The target is a DUF2158 domain-containing protein from Chitinophagaceae, possibly just one domain of it.

Target sequence: MANKFKAGDKVVLKTGSPLMTVKGHAESHTSNGNIAIIDRYECIWSDGKKAQQAVFVEDILKMVEAAK

Starting antibody Fv, numbered sequentially along each chain: VH: QVHLVQSGSELKKPGASVKVSCKASGYNYKYYAMKWVRQAPGQGLEWMGWIMAGIDERAYAQGFTGRFVFSLDTSVDTAFLEISSLKTEDTGIYYCATNGEFVTPEEVGLAFSLGVWGRGTLVTVSS VL: QSVLTQPPSASGTPGQSVNISCSGSSSNLGGRNVYWYQQLPGTAPKLLIYRNNERPSGVPDRFSGSKSDTSASLAISGLRSEDEADYYCATFDYSTGATLFGGGTKLTVL

In silico complex, binder last:
């Protein structure tokens, strides 16, 4: 399975957001304690003063500009 | 501070068309999504779908895939809802809304809410 | 549309507490966050609660939310006459970006 987003990609939430940069895939733990990479990405953005970051599921993200 | 300013009430006959506008002001996001919600008289809130301004994408809820068209004019930050071949059951208030603004990671959950609403546009369709 | 079920009405007297329920299934409420909207008479809806129990800025702490797997509840303590409104629960579908509304509850303050 190819990753939909990669580090450096410019993305937004399909609900609306500041322009964000993908930092990479996030890890998640299954209910039985195993580590799974589920379709989640760490994204960073600026609030005009400092960098902020959060994790978003793949399904809510839209590509604006792919990383070079 | 995000404000959504909607166009005024409309009185139409069946078979006509209507175009409702929703102008966003004070919005700092370059890429925002505008959501549309219908409320028939005396009824609850009904999800219609969304249009994503910065990438020209849109989605319609089931039941709104035909006569309902979302559009956007980025030069004036205005979203439009067009309803063609109007029916009396199209009577209702049409709201535009967008997600709650977030700044910090703790507030990100606002992105999945309808935090900012227009006042609604009443569309009345009668013979 | 949806099958998030709310009682059609609720009532209370000033100073009391009331709860407004929101019932669903594992498929439409289980594993999803719940949002609450207040609609005062003649006005647009307003976000009251997000992510089950979080309050946006400006919403007083007498409004609170809770959620189990197939149900959610909005609690209003210290009930005031200005709380007379319609209240809607909702969920959010990450895959489609869609909001699923409950049928609404008319709260009367006597």
């Amino acid at each position: 399975m190819a990753n939909k987003f990669k580090a450096g990609d410019k993305v937004v939430l399909k609900t609306g957001s500041p322009l964000m940069t993908v930092k990479g895939h996030a890890e998640s733990h299954t209910s039985n304690g195993n580590i799974a990479i589920i379709d989640r990405y760490e994204c960073i953005w600026s609030d005009g003063k400092k960098a902020q970051q959060a994790v978003f599921v793949e399904d809510i993200l839209k590509m604006v500009e792919a990383a070079k | 501070q995000v404000h959504l300013v909607q166009s005024g009430s409309e009185l139409k006959k069946p078979g006509a068309s209507v175009k409702v506008s929703c102008k966003a002001s004070g919005y700092n996001y370059k890429y925002y999504a505008m959501k549309w919600v219908r409320q028939a008289p005396g009824q609850g809130l009904e999800w219609m779908g969304w249009i994503m301004a910065g990438i020209d994408e849109r989605a319609y809820a089931q039941g709104f895939t035909g006569r309902f068209v979302f559009s956007l004019d980025t030069s004036v930050d205005t979203a439009f809802l067009e309803i063609s071949s109007l029916k009396t059951e199209d009577t209702g208030i049409y709201y535009c809304a967008t997600n709650g603004e977030f700044v910090t990671p703790e507030e990100v959950g606002l992105a999945f809410s309808l935090g900012v609403w227009g006042r609604g546009t009443l569309v009345t369709v009668s013979s | 549309q949806s099958v998030l079920t709310q009682p059609p009405s609720a009532s209370g007297t000033p100073g009391q507490s009331v709860n407004i329920s929101c019932s669903g299934s594992s498929s439409n409420l289980g594993g999803r966050n719940v949002y609450w909207y207040q609609q005062l008479p003649g006005t647009a809806p307003k976000l009251l609660i997000y992510r089950n129990n979080e309050r946006p800025s400006g919403v007083p702490d007498r409004f609170s939310g809770s959620k189990s797997d197939t149900s959610a509840s909005l609690a209003i303590s210290g009930l005031r006459s200005e709380d007379e409104a319609d209240y809607y629960c909702a969920t959010f579908d990450y895959s489609t970006g869609a909001t699923l509304f409950g049928g609404g509850t008319k709260l009367t303050v006597l």

All structures and outcomes here are predicted by a model, and none has been measured.

## Variant 1: heavy-chain F102H

Heavy-chain F102H is predicted to bind more loosely than the starting design, our current lead. F102, in CDR-H3, rests against target L13, S17, P18 and W45, a largely nonpolar patch. Histidine keeps a ring but is smaller and more polar, which may explain why the model cannot place this variant reliably.

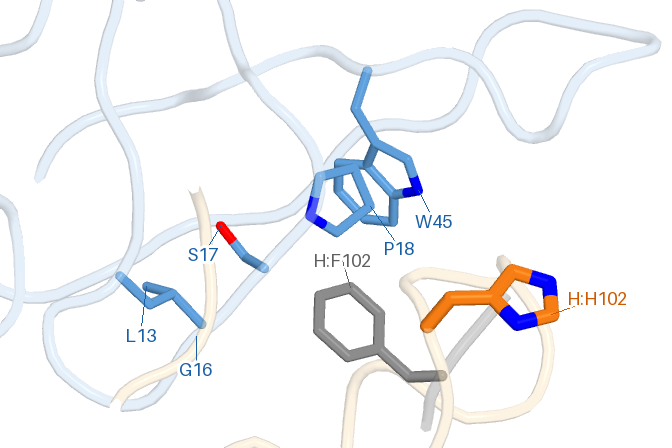
Heavy-chain F102H laid onto the earlier pose, with the old side chain gray, the new one orange, and target residues including L13, P18 and W45 blue. Dashes in these pictures mark polar contacts in a single prediction; the text counts only contacts that most of the models share.

## Variant 2: heavy-chain F102P and light-chain Y94G

The F102P/Y94G form is predicted to grip the target less tightly. It gives up both the heavy-chain phenyl ring and the CDR-L3 tyrosine that lies against target V57 and I60. No dependable pose emerges, and either replacement could be responsible.

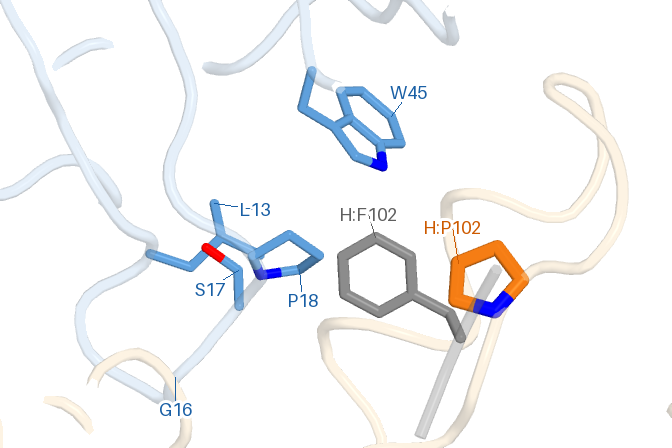
Heavy-chain F102P with target L13, P18 and W45.

## Variant 3: heavy-chain Y31E/A33E

Y31E/A33E pushes predicted binding downward. In CDR-H1, Y31 covers target V12 and V64 and shares a backbone hydrogen bond with S17, while A33 touches target T15. The new pose is uncertain. Burying charge here may be costly, though we cannot separate the glutamates' effects.

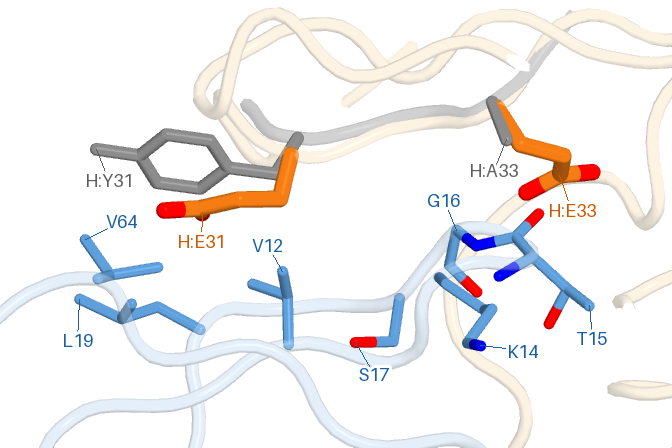
Heavy-chain Y31E/A33E laid onto the earlier pose, near target V12, T15 and V64.

## Variant 4: heavy-chain F102L

After F102L, the modelled interface is plausibly less stable, with no trustworthy pose. Leucine is nonpolar too, so hydrophobicity alone seems insufficient: the patch around target P18 and W45 may need a broad, flat ring.

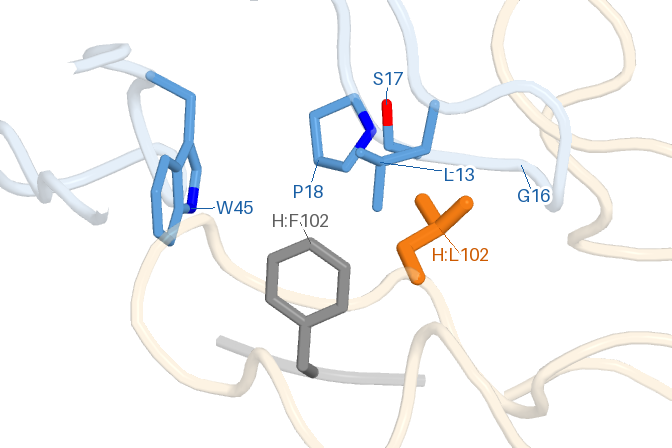
Heavy-chain F102L laid onto the earlier pose, near target L13, P18 and W45.

## Variant 5: heavy-chain A33I

A33I is expected to bind more loosely than the current lead, and its placement is unresolved. Alanine's methyl group already reaches target T15, so a branched side chain may simply not fit.

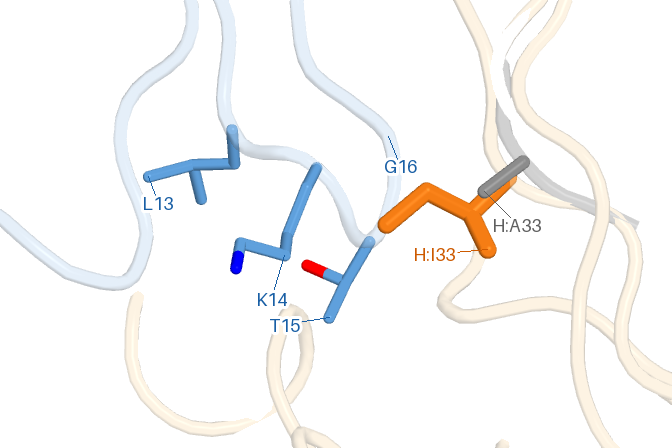
Heavy-chain A33I laid onto the earlier pose, near target K14, T15 and G16.

## Variant 6: light-chain Y94T

The Y94T form is predicted to grip far more tightly and becomes the current lead. Threonine keeps tyrosine's contact with target V57, gives up I60, and adds a backbone hydrogen bond to target K14. Heavy-chain F112 also loses touch with target F56. The smaller residue may let CDR-L3 settle differently in this design, but the contacts do not fully explain so large a gain.

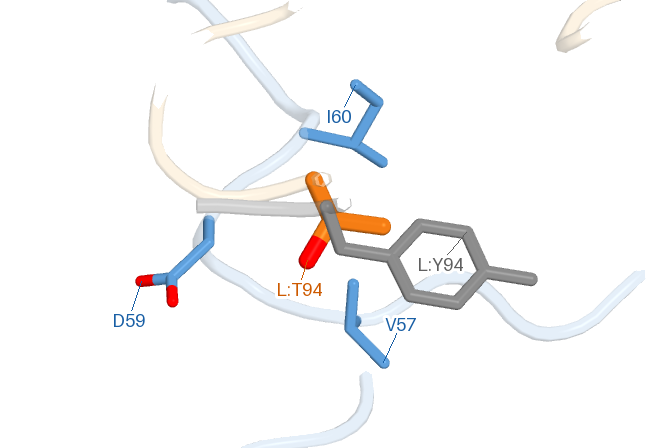
Light-chain Y94T with target V57, D59 and I60.

## Variant 7: heavy-chain Y31H/M52W

Y31H/M52W sends predicted binding sharply downward, leaving no reliable pose. In the current lead, Y31 lies against target V12, L19 and V64, and M52, in CDR-H2, against target V12 and K14. Histidine offers less nonpolar surface and tryptophan may crowd the site, but neither is tested alone.

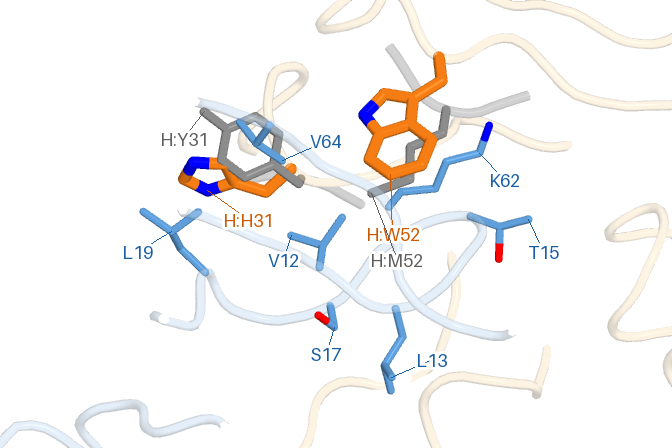
Heavy-chain Y31H/M52W with target V12, L19 and V64.

## Variant 8: light-chain T94D

The modelled interface after T94D is plausibly much less stable, and the pose is doubtful. Aspartate replaces the threonine touching target V57 with a negative charge, which probably suits neither that nonpolar neighbor nor nearby target D59.

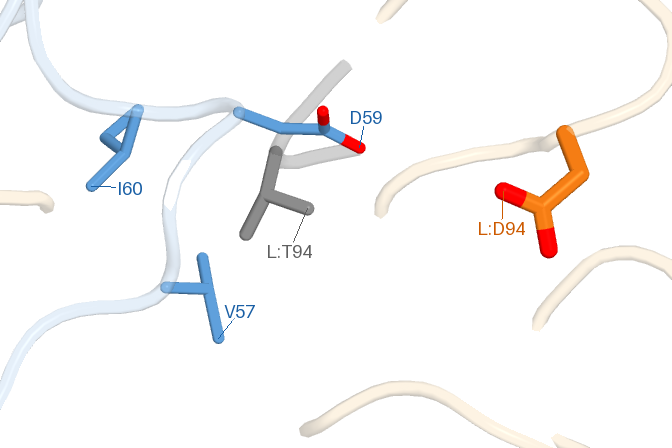
Light-chain T94D laid onto the earlier pose, near target V57, D59 and I60.

## Variant 9: heavy-chain A111H

A111H is predicted to bind far more loosely than the current lead, and the model cannot settle on a pose. A111, in CDR-H3, makes a backbone hydrogen bond to target T15. Histidine has the same backbone, so the likelier problem is a ring too bulky for such a close approach.

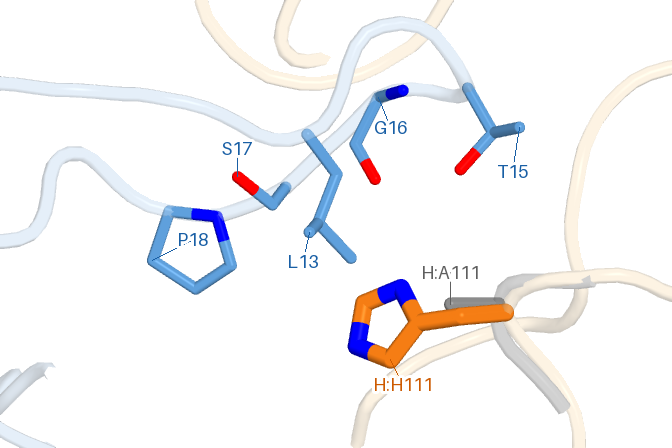
Heavy-chain A111H laid onto the earlier pose, near target T15, G16 and S17.

## Variant 10: heavy-chain V103K and light-chain G97I

The V103K/G97I form is predicted to grip more tightly and becomes the current lead. Heavy-chain K103 keeps valine's backbone hydrogen bond to target W45 and its contact with D47, though no salt bridge appears. Light-chain G97 only grazes target K14, whereas I97 sits against both K14 and I60. That added packing is a plausible source of the gain, but the replacements arrive together.

Some contacts go: heavy-chain Y31 leaves target L19, heavy-chain M52 leaves target V12, and light-chain S95 loses its backbone hydrogen bond to target K14.

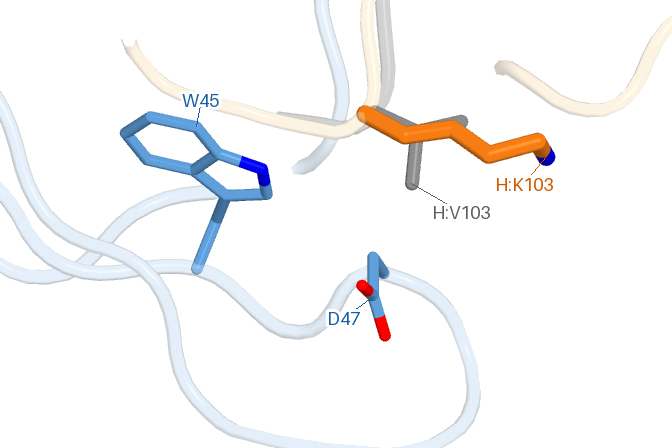
Heavy-chain V103K with target W45 and D47.

## Variant 11: heavy-chain I55F/V108F

I55F/V108F lowers predicted binding. In CDR-H2, F55 touches target K62 just as isoleucine does. In CDR-H3, F108 keeps target F56 but trades W45 for A54, and heavy-chain Y31 loses its backbone bond to target S17. The extra bulk may shift the fit, though we cannot tell which ring matters.

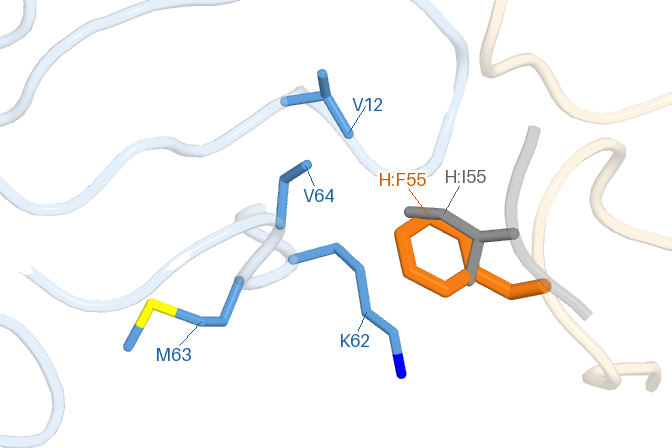
Heavy-chain I55F with target V12, K62 and V64.

## Variant 12: heavy-chain F102M

After F102M, the modelled interface is plausibly less stable. Methionine retains target L13, P18 and W45 and swaps S17 for F56. Heavy-chain M52 gains target V12 and G16, while heavy-chain Y29 loses G16. A flexible chain reaches much the same patch, yet apparently fills it less well than a rigid ring.

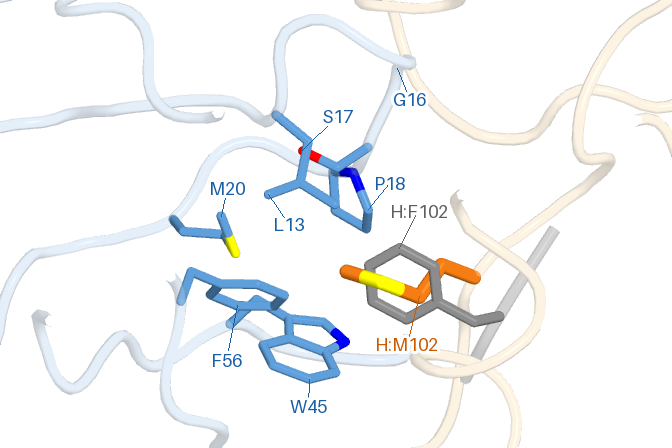
Heavy-chain F102M with target L13, P18, W45 and F56.

## Variant 13: heavy-chain A33N

A33N is expected to bind far more loosely than the current lead and yields no credible pose. Polar asparagine fares poorly beside target T15, as nonpolar isoleucine does, which points to size as the shared problem.

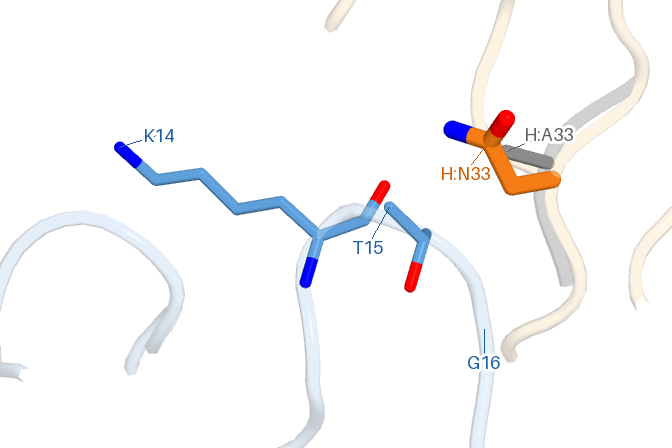
Heavy-chain A33N laid onto the earlier pose, near target K14, T15 and G16.

## Variant 14: light-chain I97H

The I97H form is predicted to grip much less tightly, and its position on the target is unclear. Isoleucine's hydrocarbon suits target I60 and the long stem of K14, and a polar ring is probably a poor substitute.

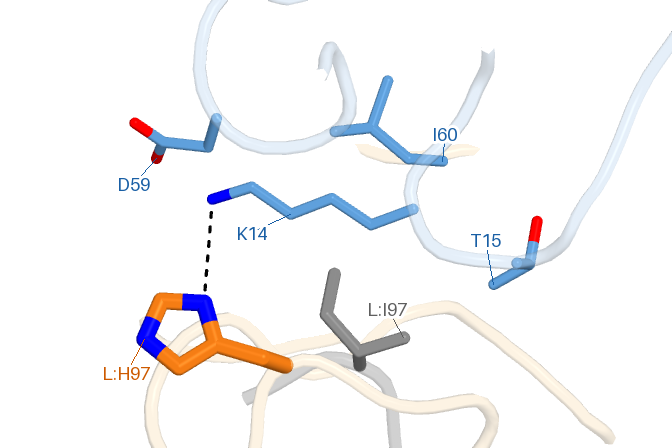
Light-chain I97H with target K14 and I60.

## Variant 15: heavy-chain M52N

M52N moves predicted binding upward, making this the current lead. Methionine only rests against target K14, whereas asparagine hydrogen-bonds to its backbone. Heavy-chain A33 gains a backbone hydrogen bond with target T15, and heavy-chain I55 and F112 reach target K14 and L13, respectively.

Meanwhile, heavy-chain Y31, K35 and N99 lose hydrogen bonds to the backbone of target S17, T15 and G16, respectively. The benefit seems to come from a better seating of this target loop, since bonds are traded rather than simply added.

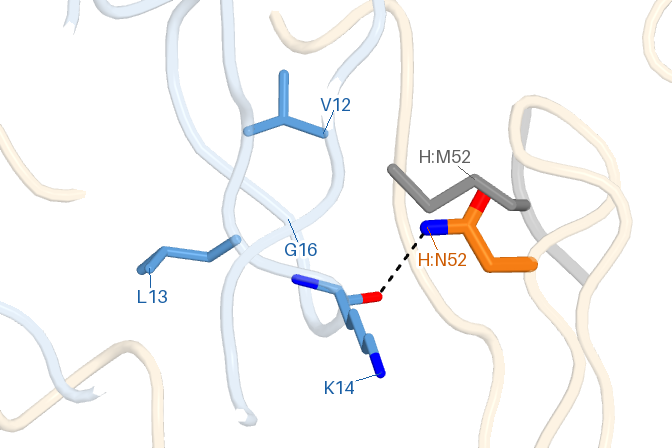
Heavy-chain M52N with target V12, L13, K14 and G16.

## Variant 16: light-chain T94Y

The modelled interface after T94Y is plausibly about as stable as before, so the current lead keeps threonine. By now T94 touches only target V57, without its earlier bond to K14, and tyrosine adds I60. Threonine's earlier advantage evidently depends on the surrounding residues, which have since changed.

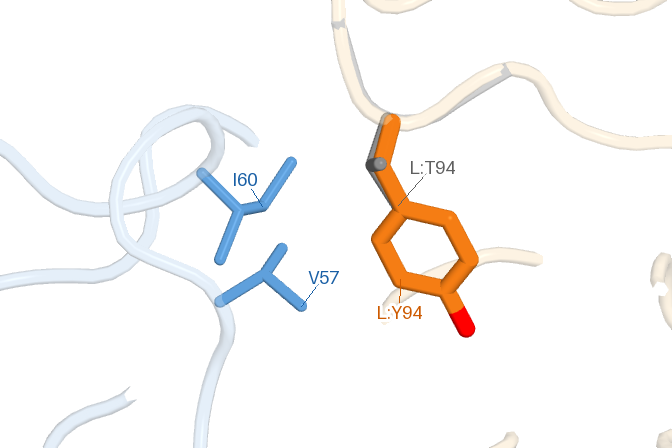
Light-chain T94Y with target V57 and I60.

## The final design

Variant 15 is the best overall, carrying heavy-chain M52N/V103K and light-chain Y94T/G97I. It is predicted to bind far better than the starting design, with moderate confidence in the interface.

Final sequence: VH: QVHLVQSGSELKKPGASVKVSCKASGYNYKYYAMKWVRQAPGQGLEWMGWINAGIDERAYAQGFTGRFVFSLDTSVDTAFLEISSLKTEDTGIYYCATNGEFKTPEEVGLAFSLGVWGRGTLVTVSS VL: QSVLTQPPSASGTPGQSVNISCSGSSSNLGGRNVYWYQQLPGTAPKLLIYRNNERPSGVPDRFSGSKSDTSASLAISGLRSEDEADYYCATFDTSTIATLFGGGTKLTVL

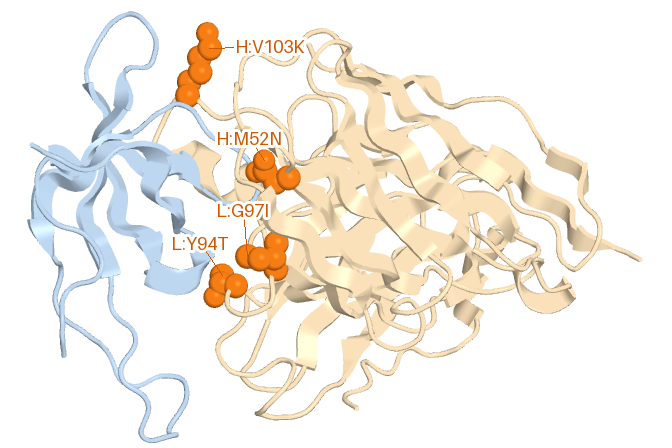
The final complex, with the target pale blue, the binder pale orange, and side chains that differ from the start as orange spheres.

## What the target wants

The predictions favor a close fit around the target loop from K14 to P18. Heavy-chain A33 and A111 make backbone hydrogen bonds with target T15 and appear to need small side chains. Heavy-chain 52 does well with asparagine, which bonds to the backbone of target K14, while heavy-chain E57 forms salt bridges with target K14 and K62.

Around that loop, the predictions favor nonpolar cover. Phenylalanine at heavy-chain 102 beats every alternative tried against target L13, P18 and W45. Heavy-chain Y31 covers target V12 and V64, V108 meets W45 and F56, and F112 meets L13, F56 and I60. Light-chain I97 suits target K14 and I60, and light-chain 94 accepts threonine or tyrosine beside target V57 in the final design.

The predictions argue against enlarging heavy-chain 33 or 111, replacing heavy-chain F102, and placing aspartate at light-chain 94 or histidine at light-chain 97. They also disfavor phenylalanines at heavy-chain 55 and 108, at least together.